Side-chain changes in a minibinder against a Hymenobacter Hint domain-containing protein

A surface that mixes aromatic rings, polar side chains and an exposed strand edge poses a double problem: a binder must cover the rings while supplying hydrogen-bond partners to the polar groups it takes out of water. The Hedgehog/Intein (Hint) domain-containing protein from Hymenobacter presented such a site to a 63-residue minibinder. All structures were predicted, and every binding outcome was computed from them rather than measured.

Target sequence: MKHPTRFRQWHKHGTKGQMISDLKVGDTIATANGQQAVTLPDLKSTAFKQVHCLMLASGTQDMTGQEIYETDVVQVFWQPGATGPSYFAYVFFDPARGFVLRNAQDVPLAAVPYKRIWANFYAEPHWRRQFEHHARFIEDHWA

Starting binder sequence: MTAKELLEEIIEEFKAKGGRRRIFKLTPKQSRDLLNYFAKNLVKEYNIVIFPSLDGNFLLEIS

Here is the predicted structure of the unmutated complex.
């Protein structure tokens, strides 16, 4: 049985925002600009997600047991206990490959055992800015 | 220059400067090569973190 598609939404009210997690197909959400309601469909284009600040649930948890979503910034380690070298990557969903951690290269999210959520592109937009030029640059060098 | 050689130079410079926190600039290729090196080789002795940088390069912090 396939797991149902689940979402997290960044919902901004005035100058503050909040994450609304564990949304499902069929749930009613506010549109990005306020008071209108939209029912979550099963099919998600990048444009639809961007318009409504939606993030796909990855089905993968970080080392603290928190579920990782699309656009999360993740600190990655190769050793347990948050020790040794580490780097930051963000979670990108590719329809052909699924969820990847994107940095100077892509690595399947599920293949990385030691990782912790550090930030999110919506809640900490300076992290998005750090990666935007790299995302295009990395994509040009992906082989 | 191999990722191993690059890392050894970074560590040598870090030690030569008294083991104080240092930041080194990495090209995207250098960053990829170091990530691949760390995936294959255990490095325990140093706190090494690689960050993105706004200019499309990366920064390596060692402490």
């Amino acid at each position: 049985m396939k797991h149902p598609t689940r979402f997290r939404q960044w919902h901004k009210h005035g100058t503050k925002g909040q994450m609304i997690s564990d949304l499902k197909v069929g749930d009613t959400i506010a549109t990005a600009n306020g008071q209108q309601a939209v029912t979550l469909p099963d099919l998600k284009s990048t444009a639809f997600k961007q318009v409504h600040c939606l993030m796909l649930a990855s089905g993968t948890q970080d080392m603290t047991g928190q579920e990782i979503y699309e656009t999360d910034v993740v600190q990655v380690f190769w050793q347990p206990g948050a020790t040794g070298p580490s780097y930051f990557a963000y979670v990108f969903f590719d329809p052909a490959r699924g969820f990847v951690l994107r940095n100077a290269q892509d690595v399947p999210l599920a293949a990385v055992p030691y990782k912790r959520i550090w930030a999110n592109f919506y809640a900490e937009p300076h992290w998005r800015r750090q990666f935007e030029h790299h995302a295009r640059f990395i994509e040009d060098h992906w082989a | 220059m191999t990722a191993k050689e690059l890392l050894e130079e970074i560590i040598e410079e870090f030690k030569a400067k008294g083991g104080r926190r240092r930041i080194f600039k990495l090209t995207p290729k250098q960053s990829r090569d170091l990530l691949n090196y760390f995936a294959k080789n255990l490095v325990k002795e140093y706190n090494i973190v690689i960050f993105p940088s706004l200019d499309g390069n990366f920064l390596l912090e060692i402490s």

In the starting model, the binder's second strand paired with target S86 and F88, and its second helix lay against target W78, Y87 and Q105. Each trial changed the binder and was compared with the baseline, the best design up to that point.

Trial 1. Under P28V/V49A, predicted binding was impaired. In the second helix, P28 had rested against target F137, whereas valine only grazed target I138. In the second strand, alanine kept little of the contact that V49 had made with target F88. Both changes reduced nonpolar contact, which probably outweighed new backbone hydrogen bonds to target Q130 and H133.

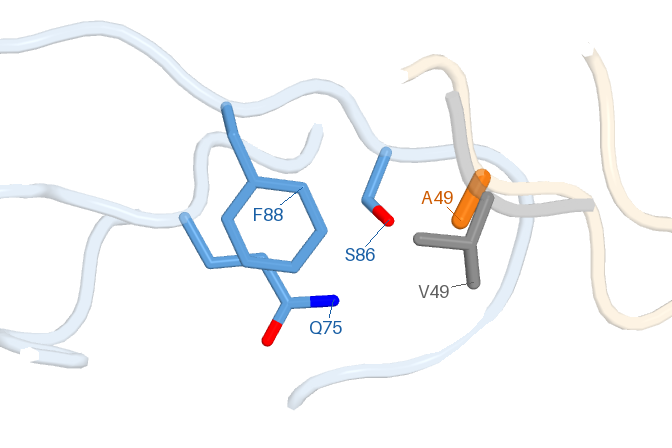
V49A near target Q75, S86 and F88, with the old side chain gray, the new one orange and target residues blue. Each close-up shows one of several predicted models, with close polar atoms joined by dashes; the discussion ignores those that don't recur across predictions.

Trial 2. Grafting I50V/P52L onto the baseline greatly loosened its predicted grip. I50 had hydrogen-bonded through its backbone to target S86 and F88 and leaned on Y87, while P52 had nestled among target W127, Q130 and F131. The variant could not be placed reliably. A shorter side chain at 50 or the loss of the rigid proline ring could have been responsible.

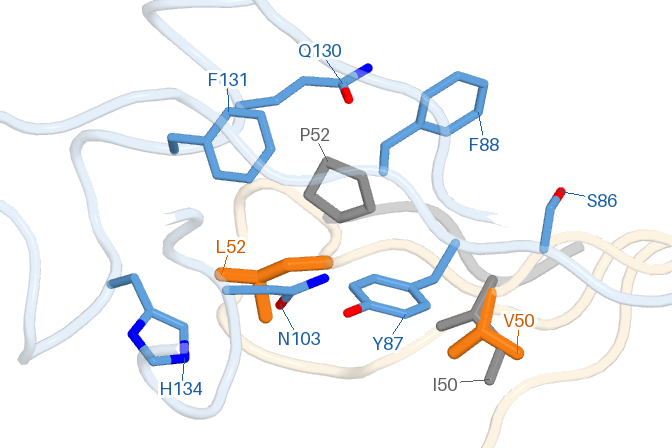
I50V and P52L with target S86, Y87, F88, N103, Q130, F131 and H134.

Trial 3. With F38L/V49A, computed affinity was sharply lowered. F38, in the second helix, had covered target W78 and P85, ring-shaped partners well suited to a flat aromatic face, and V49 had met target F88. No dependable complex emerged, so the suggestion that both nonpolar patches were undersupplied remained an inference.

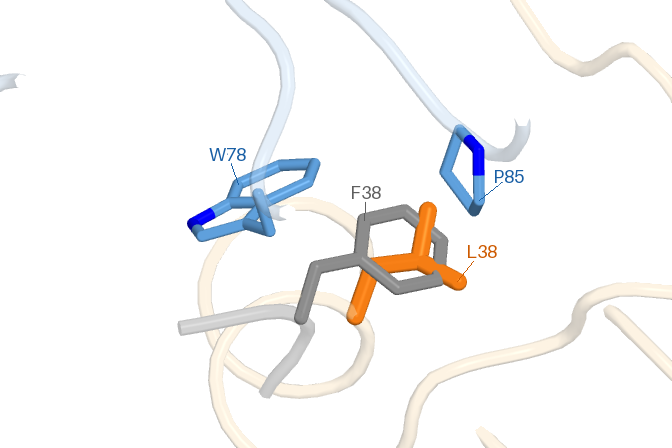
F38L beside target W78 and P85.

Trial 4. F38Y/I48L appeared detrimental to predicted binding. Tyrosine kept the contacts with target W78 and P85. Leucine at strand position 48 retained backbone pairing with target S86 but lost the isoleucine's contact with P85. Nearby, binder V43 lost its hold on target Q79 and P85. Either the added hydroxyl or the altered branching may have unsettled this corner.

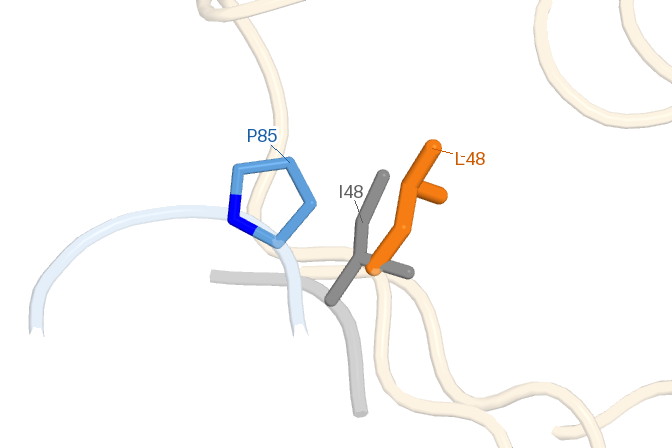
I48L beside target P85.

Trial 5. The modelled consequence of I50V/S53M was a large loss of binding. I50 had anchored the strand pairing, and S53, at the strand's end, had made a backbone hydrogen bond to target H134. The variant's position on the target was uncertain. This second failure involving I50V cast suspicion on trimming the side chain against target Y87, although the bulky methionine could also have contributed.

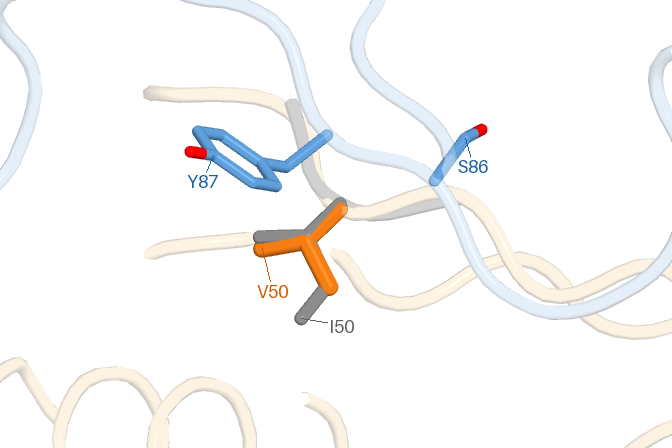
I50V with target S86 and Y87.

Trial 6. Binding under I48V/S53Q was predicted to be impaired. Valine still touched target P85 and paired with S86, and glutamine preserved the backbone hydrogen bond to target H134. Binder R32 lost contact with target A104, but the contacts at the changed positions did not explain the decline.

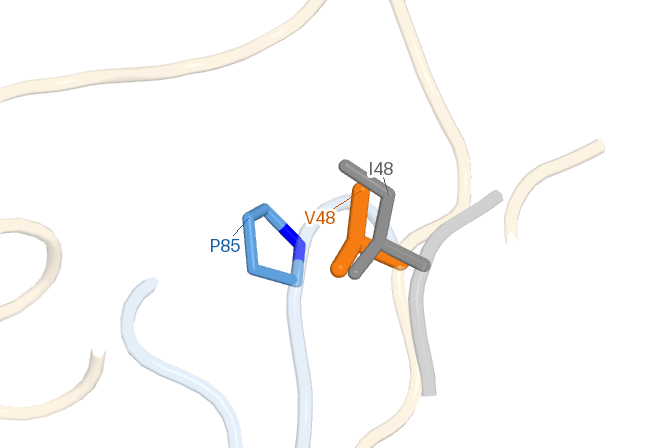
I48V beside target P85.

Trial 7. Introducing F38L/L42P greatly weakened the baseline's modelled grip. Leucine at 38 reached target W78 but no longer P85, and proline in the following loop gave up the contact of L42 with target Q79. Binder V43 and I48 also came away from P85. A smaller side chain at 38, a constrained loop, or both apparently uncovered this target proline.

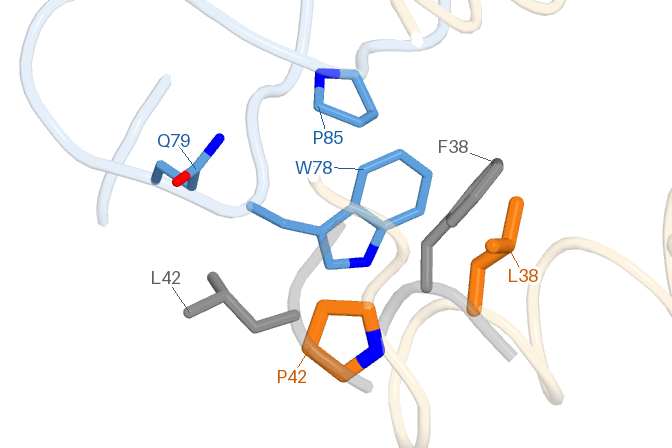
F38L and L42P with target W78, Q79 and P85.

Trial 8. For L35A/Y46M, predicted affinity fell far below the baseline. L35, in the second helix, had spanned target W78 and Y87. Alanine kept W78, adding a backbone hydrogen bond, but fell short of Y87, which binder I50 also lost. Loop position 46 remained peripheral with either side chain. Poorer coverage of the target tyrosine was a plausible cause.

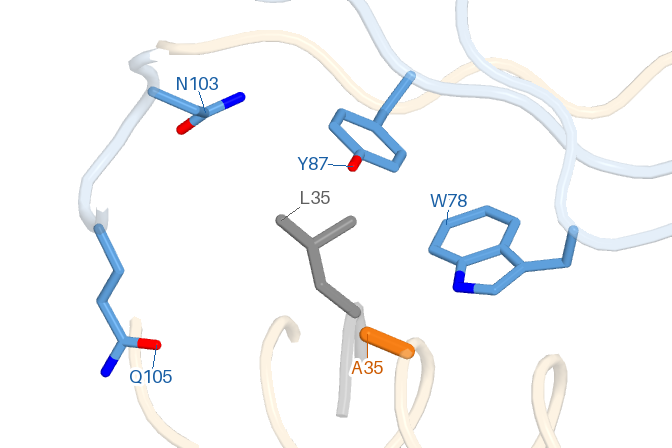
L35A with target W78, Y87, N103 and Q105.

Trial 9. R32S/L35F appeared strongly detrimental to modelled binding. The long R32 side chain had extended from the helix along target A104 and Q105, whereas serine contacted target W142 instead. Phenylalanine kept target W78 and Y87 and reached N103, but binder I50 lost Y87. The ring may have crowded the strand, although the missing arginine offered another explanation.

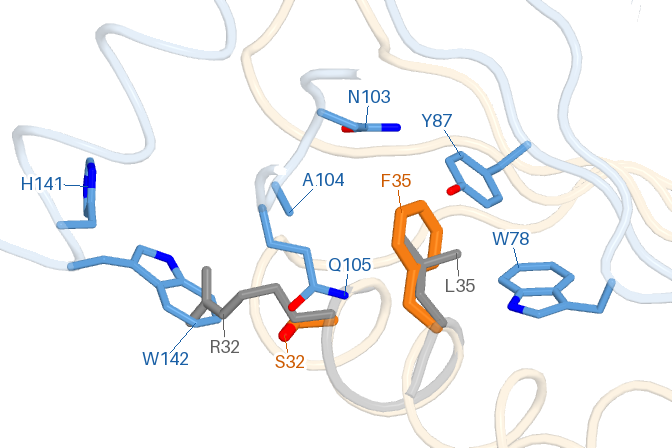
R32S and L35F with target W78, Y87, N103, A104, Q105, H141 and W142.

Trial 10. N36Q/G56T brought a large loss in predicted binding. Helix residue N36 had hydrogen-bonded to target Q105, but the longer glutamine merely brushed it, suggesting that the amide's reach mattered. At the start of the third strand, threonine contacted target H133, where glycine had skimmed H134 and F137. Its branched side chain may also have strained the adjoining turn.

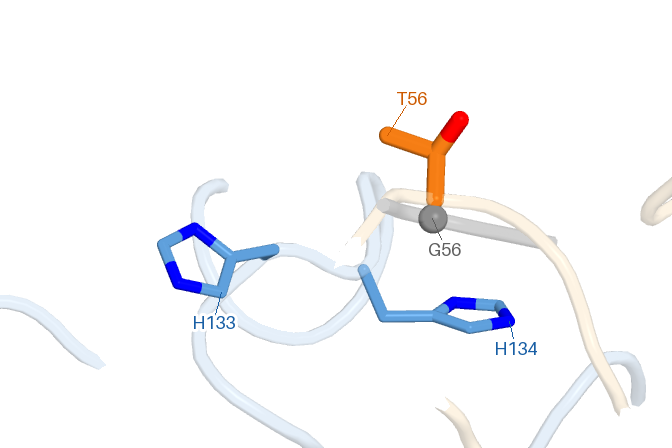
G56T with target H133 and H134.

Trial 11. Under L54P/N57K, predicted binding was greatly improved, and this design became the baseline. In the loop after the second strand, L54 had contacted target R129 and Q130 and hydrogen-bonded to Q130 through its backbone; proline kept only the packing against Q130. Lysine, in the third strand, retained the backbone hydrogen bond of N57 to target H134. The contacts did not account for the gain. Proline may have stiffened the turn in a suitable shape, but neither change was tested alone.

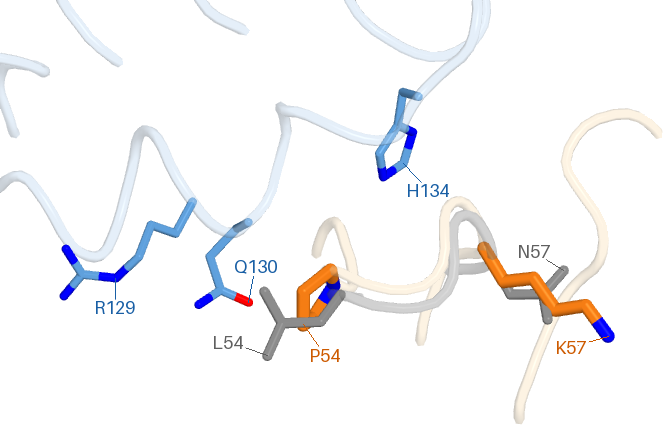
L54P and N57K with target R129, Q130 and H134.

Trial 12. Grafting R32G/F58V onto the new baseline greatly loosened its predicted grip. R32 had lain along target Q105, and F58, in the third strand, had bridged target N103, A104 and H134. No trustworthy binding arrangement was obtained. Valine was probably too small to span those residues, and glycine both removed a contacting side chain and risked weakening the helix.

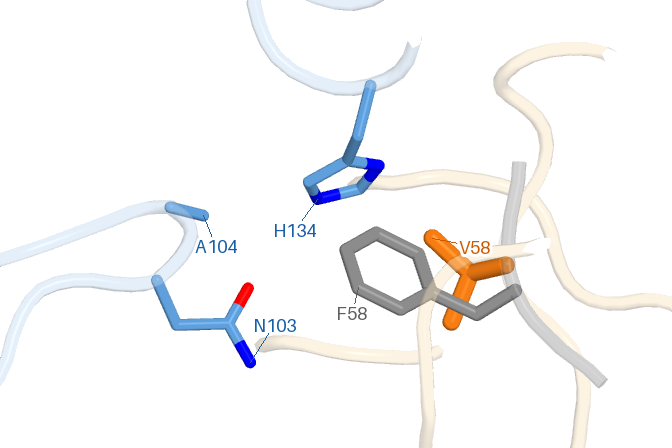
F58V with target N103, A104 and H134.

Trial 13. With L35W/V43K, computed affinity was sharply lowered. Tryptophan kept target W78 and Y87 and extended to N103, as phenylalanine had, without hydrogen-bonding to it. Lysine at loop position 43 made no consistent contact, forfeiting the valine's packing with target P85 and backbone hydrogen bond to Q79. Excess bulk at 35 and a charge beside the target proline were both possible causes.

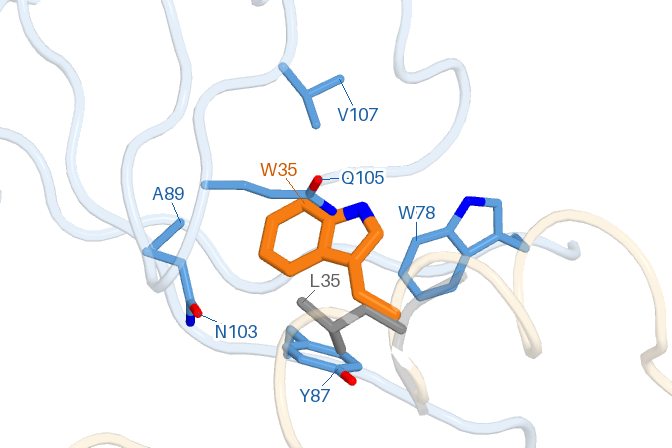
L35W with target W78, Y87, A89, N103, Q105 and V107.

Trial 14. S31A/L35Q appeared beneficial to predicted binding, and both changes were carried forward. Glutamine preserved the leucine's contacts with target W78 and Y87 and added a hydrogen bond to target N103. It seemed to suit a mixed pocket, with enough length to meet the rings and an amide for the polar neighbour. Position 31 stayed at the margin near target A104, though alanine may have helped by stabilising the helix.

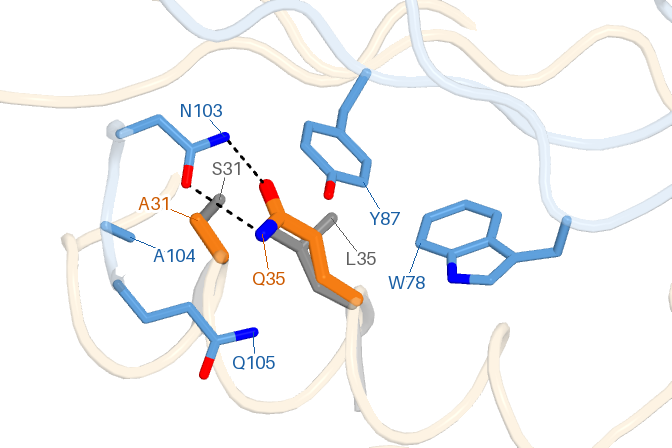
S31A and L35Q with target W78, Y87, N103, A104 and Q105.

Trial 15. The predicted consequence of F51L/P52Q was a large loss of binding. In the second strand, F51 had met target F88 ring to ring, and P52 had sat against target W127, Q130 and F131. The variant could not be confidently positioned. Nonpolar and polar replacements for P52 had now both fared badly, consistent with a need for its compact ring, although each came with another change.

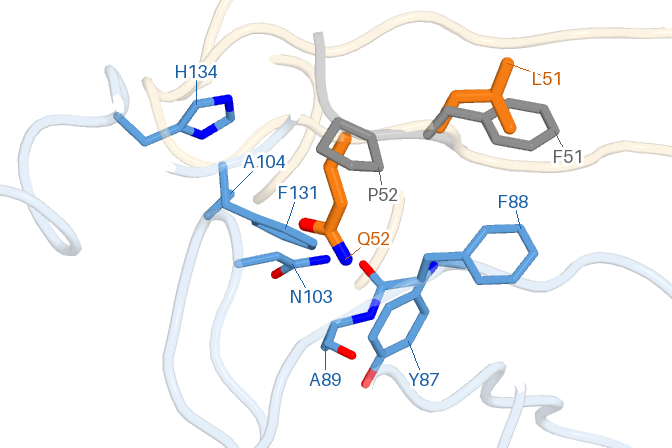
F51L and P52Q, with the variant laid onto the earlier design's pose, beside target Y87, F88, A89, N103, A104, F131 and H134.

Trial 16. Under K25R/Q35L, modelled binding was severely impaired. Position 25, in the first strand, made no lasting target contact as either lysine or arginine. The restored leucine still touched target W78 and Y87 but could not hydrogen-bond to N103, and binder I50 lost Y87. This supported a role for the glutamine, although an indirect effect of K25R was not excluded.

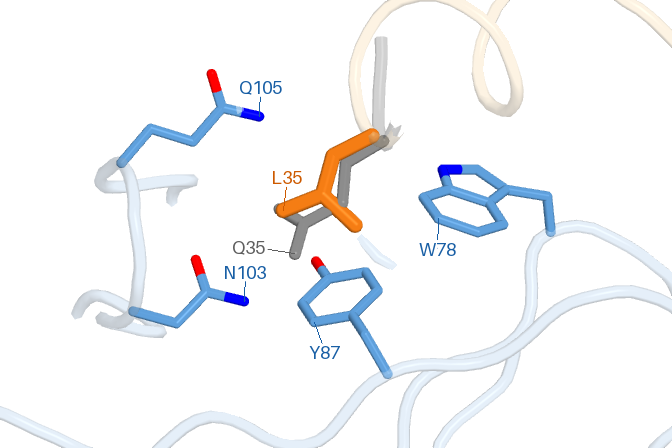
Q35L with target W78, Y87, N103 and Q105.

The best design overall was that of trial 14, carrying S31A/L35Q/L54P/N57K. Its interface was modelled with confidence, and it was predicted to bind far better than the starting design.

Final binder sequence: MTAKELLEEIIEEFKAKGGRRRIFKLTPKQARDLQNYFAKNLVKEYNIVIFPSPDGKFLLEIS

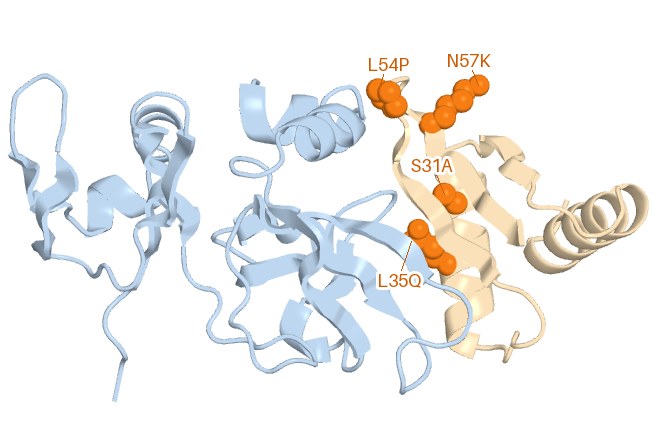
The final complex, with the target pale blue, the binder pale orange and the side chains that differ from the start shown as orange spheres.

The predictions favored a binder strand paired with target S86 and F88 and lined with nonpolar side chains: I48 against target P85, I50 against Y87, V49 and F51 against F88, and P52 against W127, Q130 and F131. Binder F38, L42 and V43 covered the target patch of W78, Q79 and P85, while F58 spanned target N103, A104 and H134. On the helix, the models favored polar groups of the right reach: R32 for the target A104 backbone, N36 for target Q105, and Q35 to meet target W78 and Y87 while hydrogen-bonding to N103. P54 and K57 were favored as a pair.

Because changes always came in pairs, the cautions for single positions remained inferences. The predictions disfavored trimming the nonpolar contacts, replacing P52, shortening R32, lengthening N36, placing alanine or a large ring at 35, and putting proline at 42 or lysine at 43.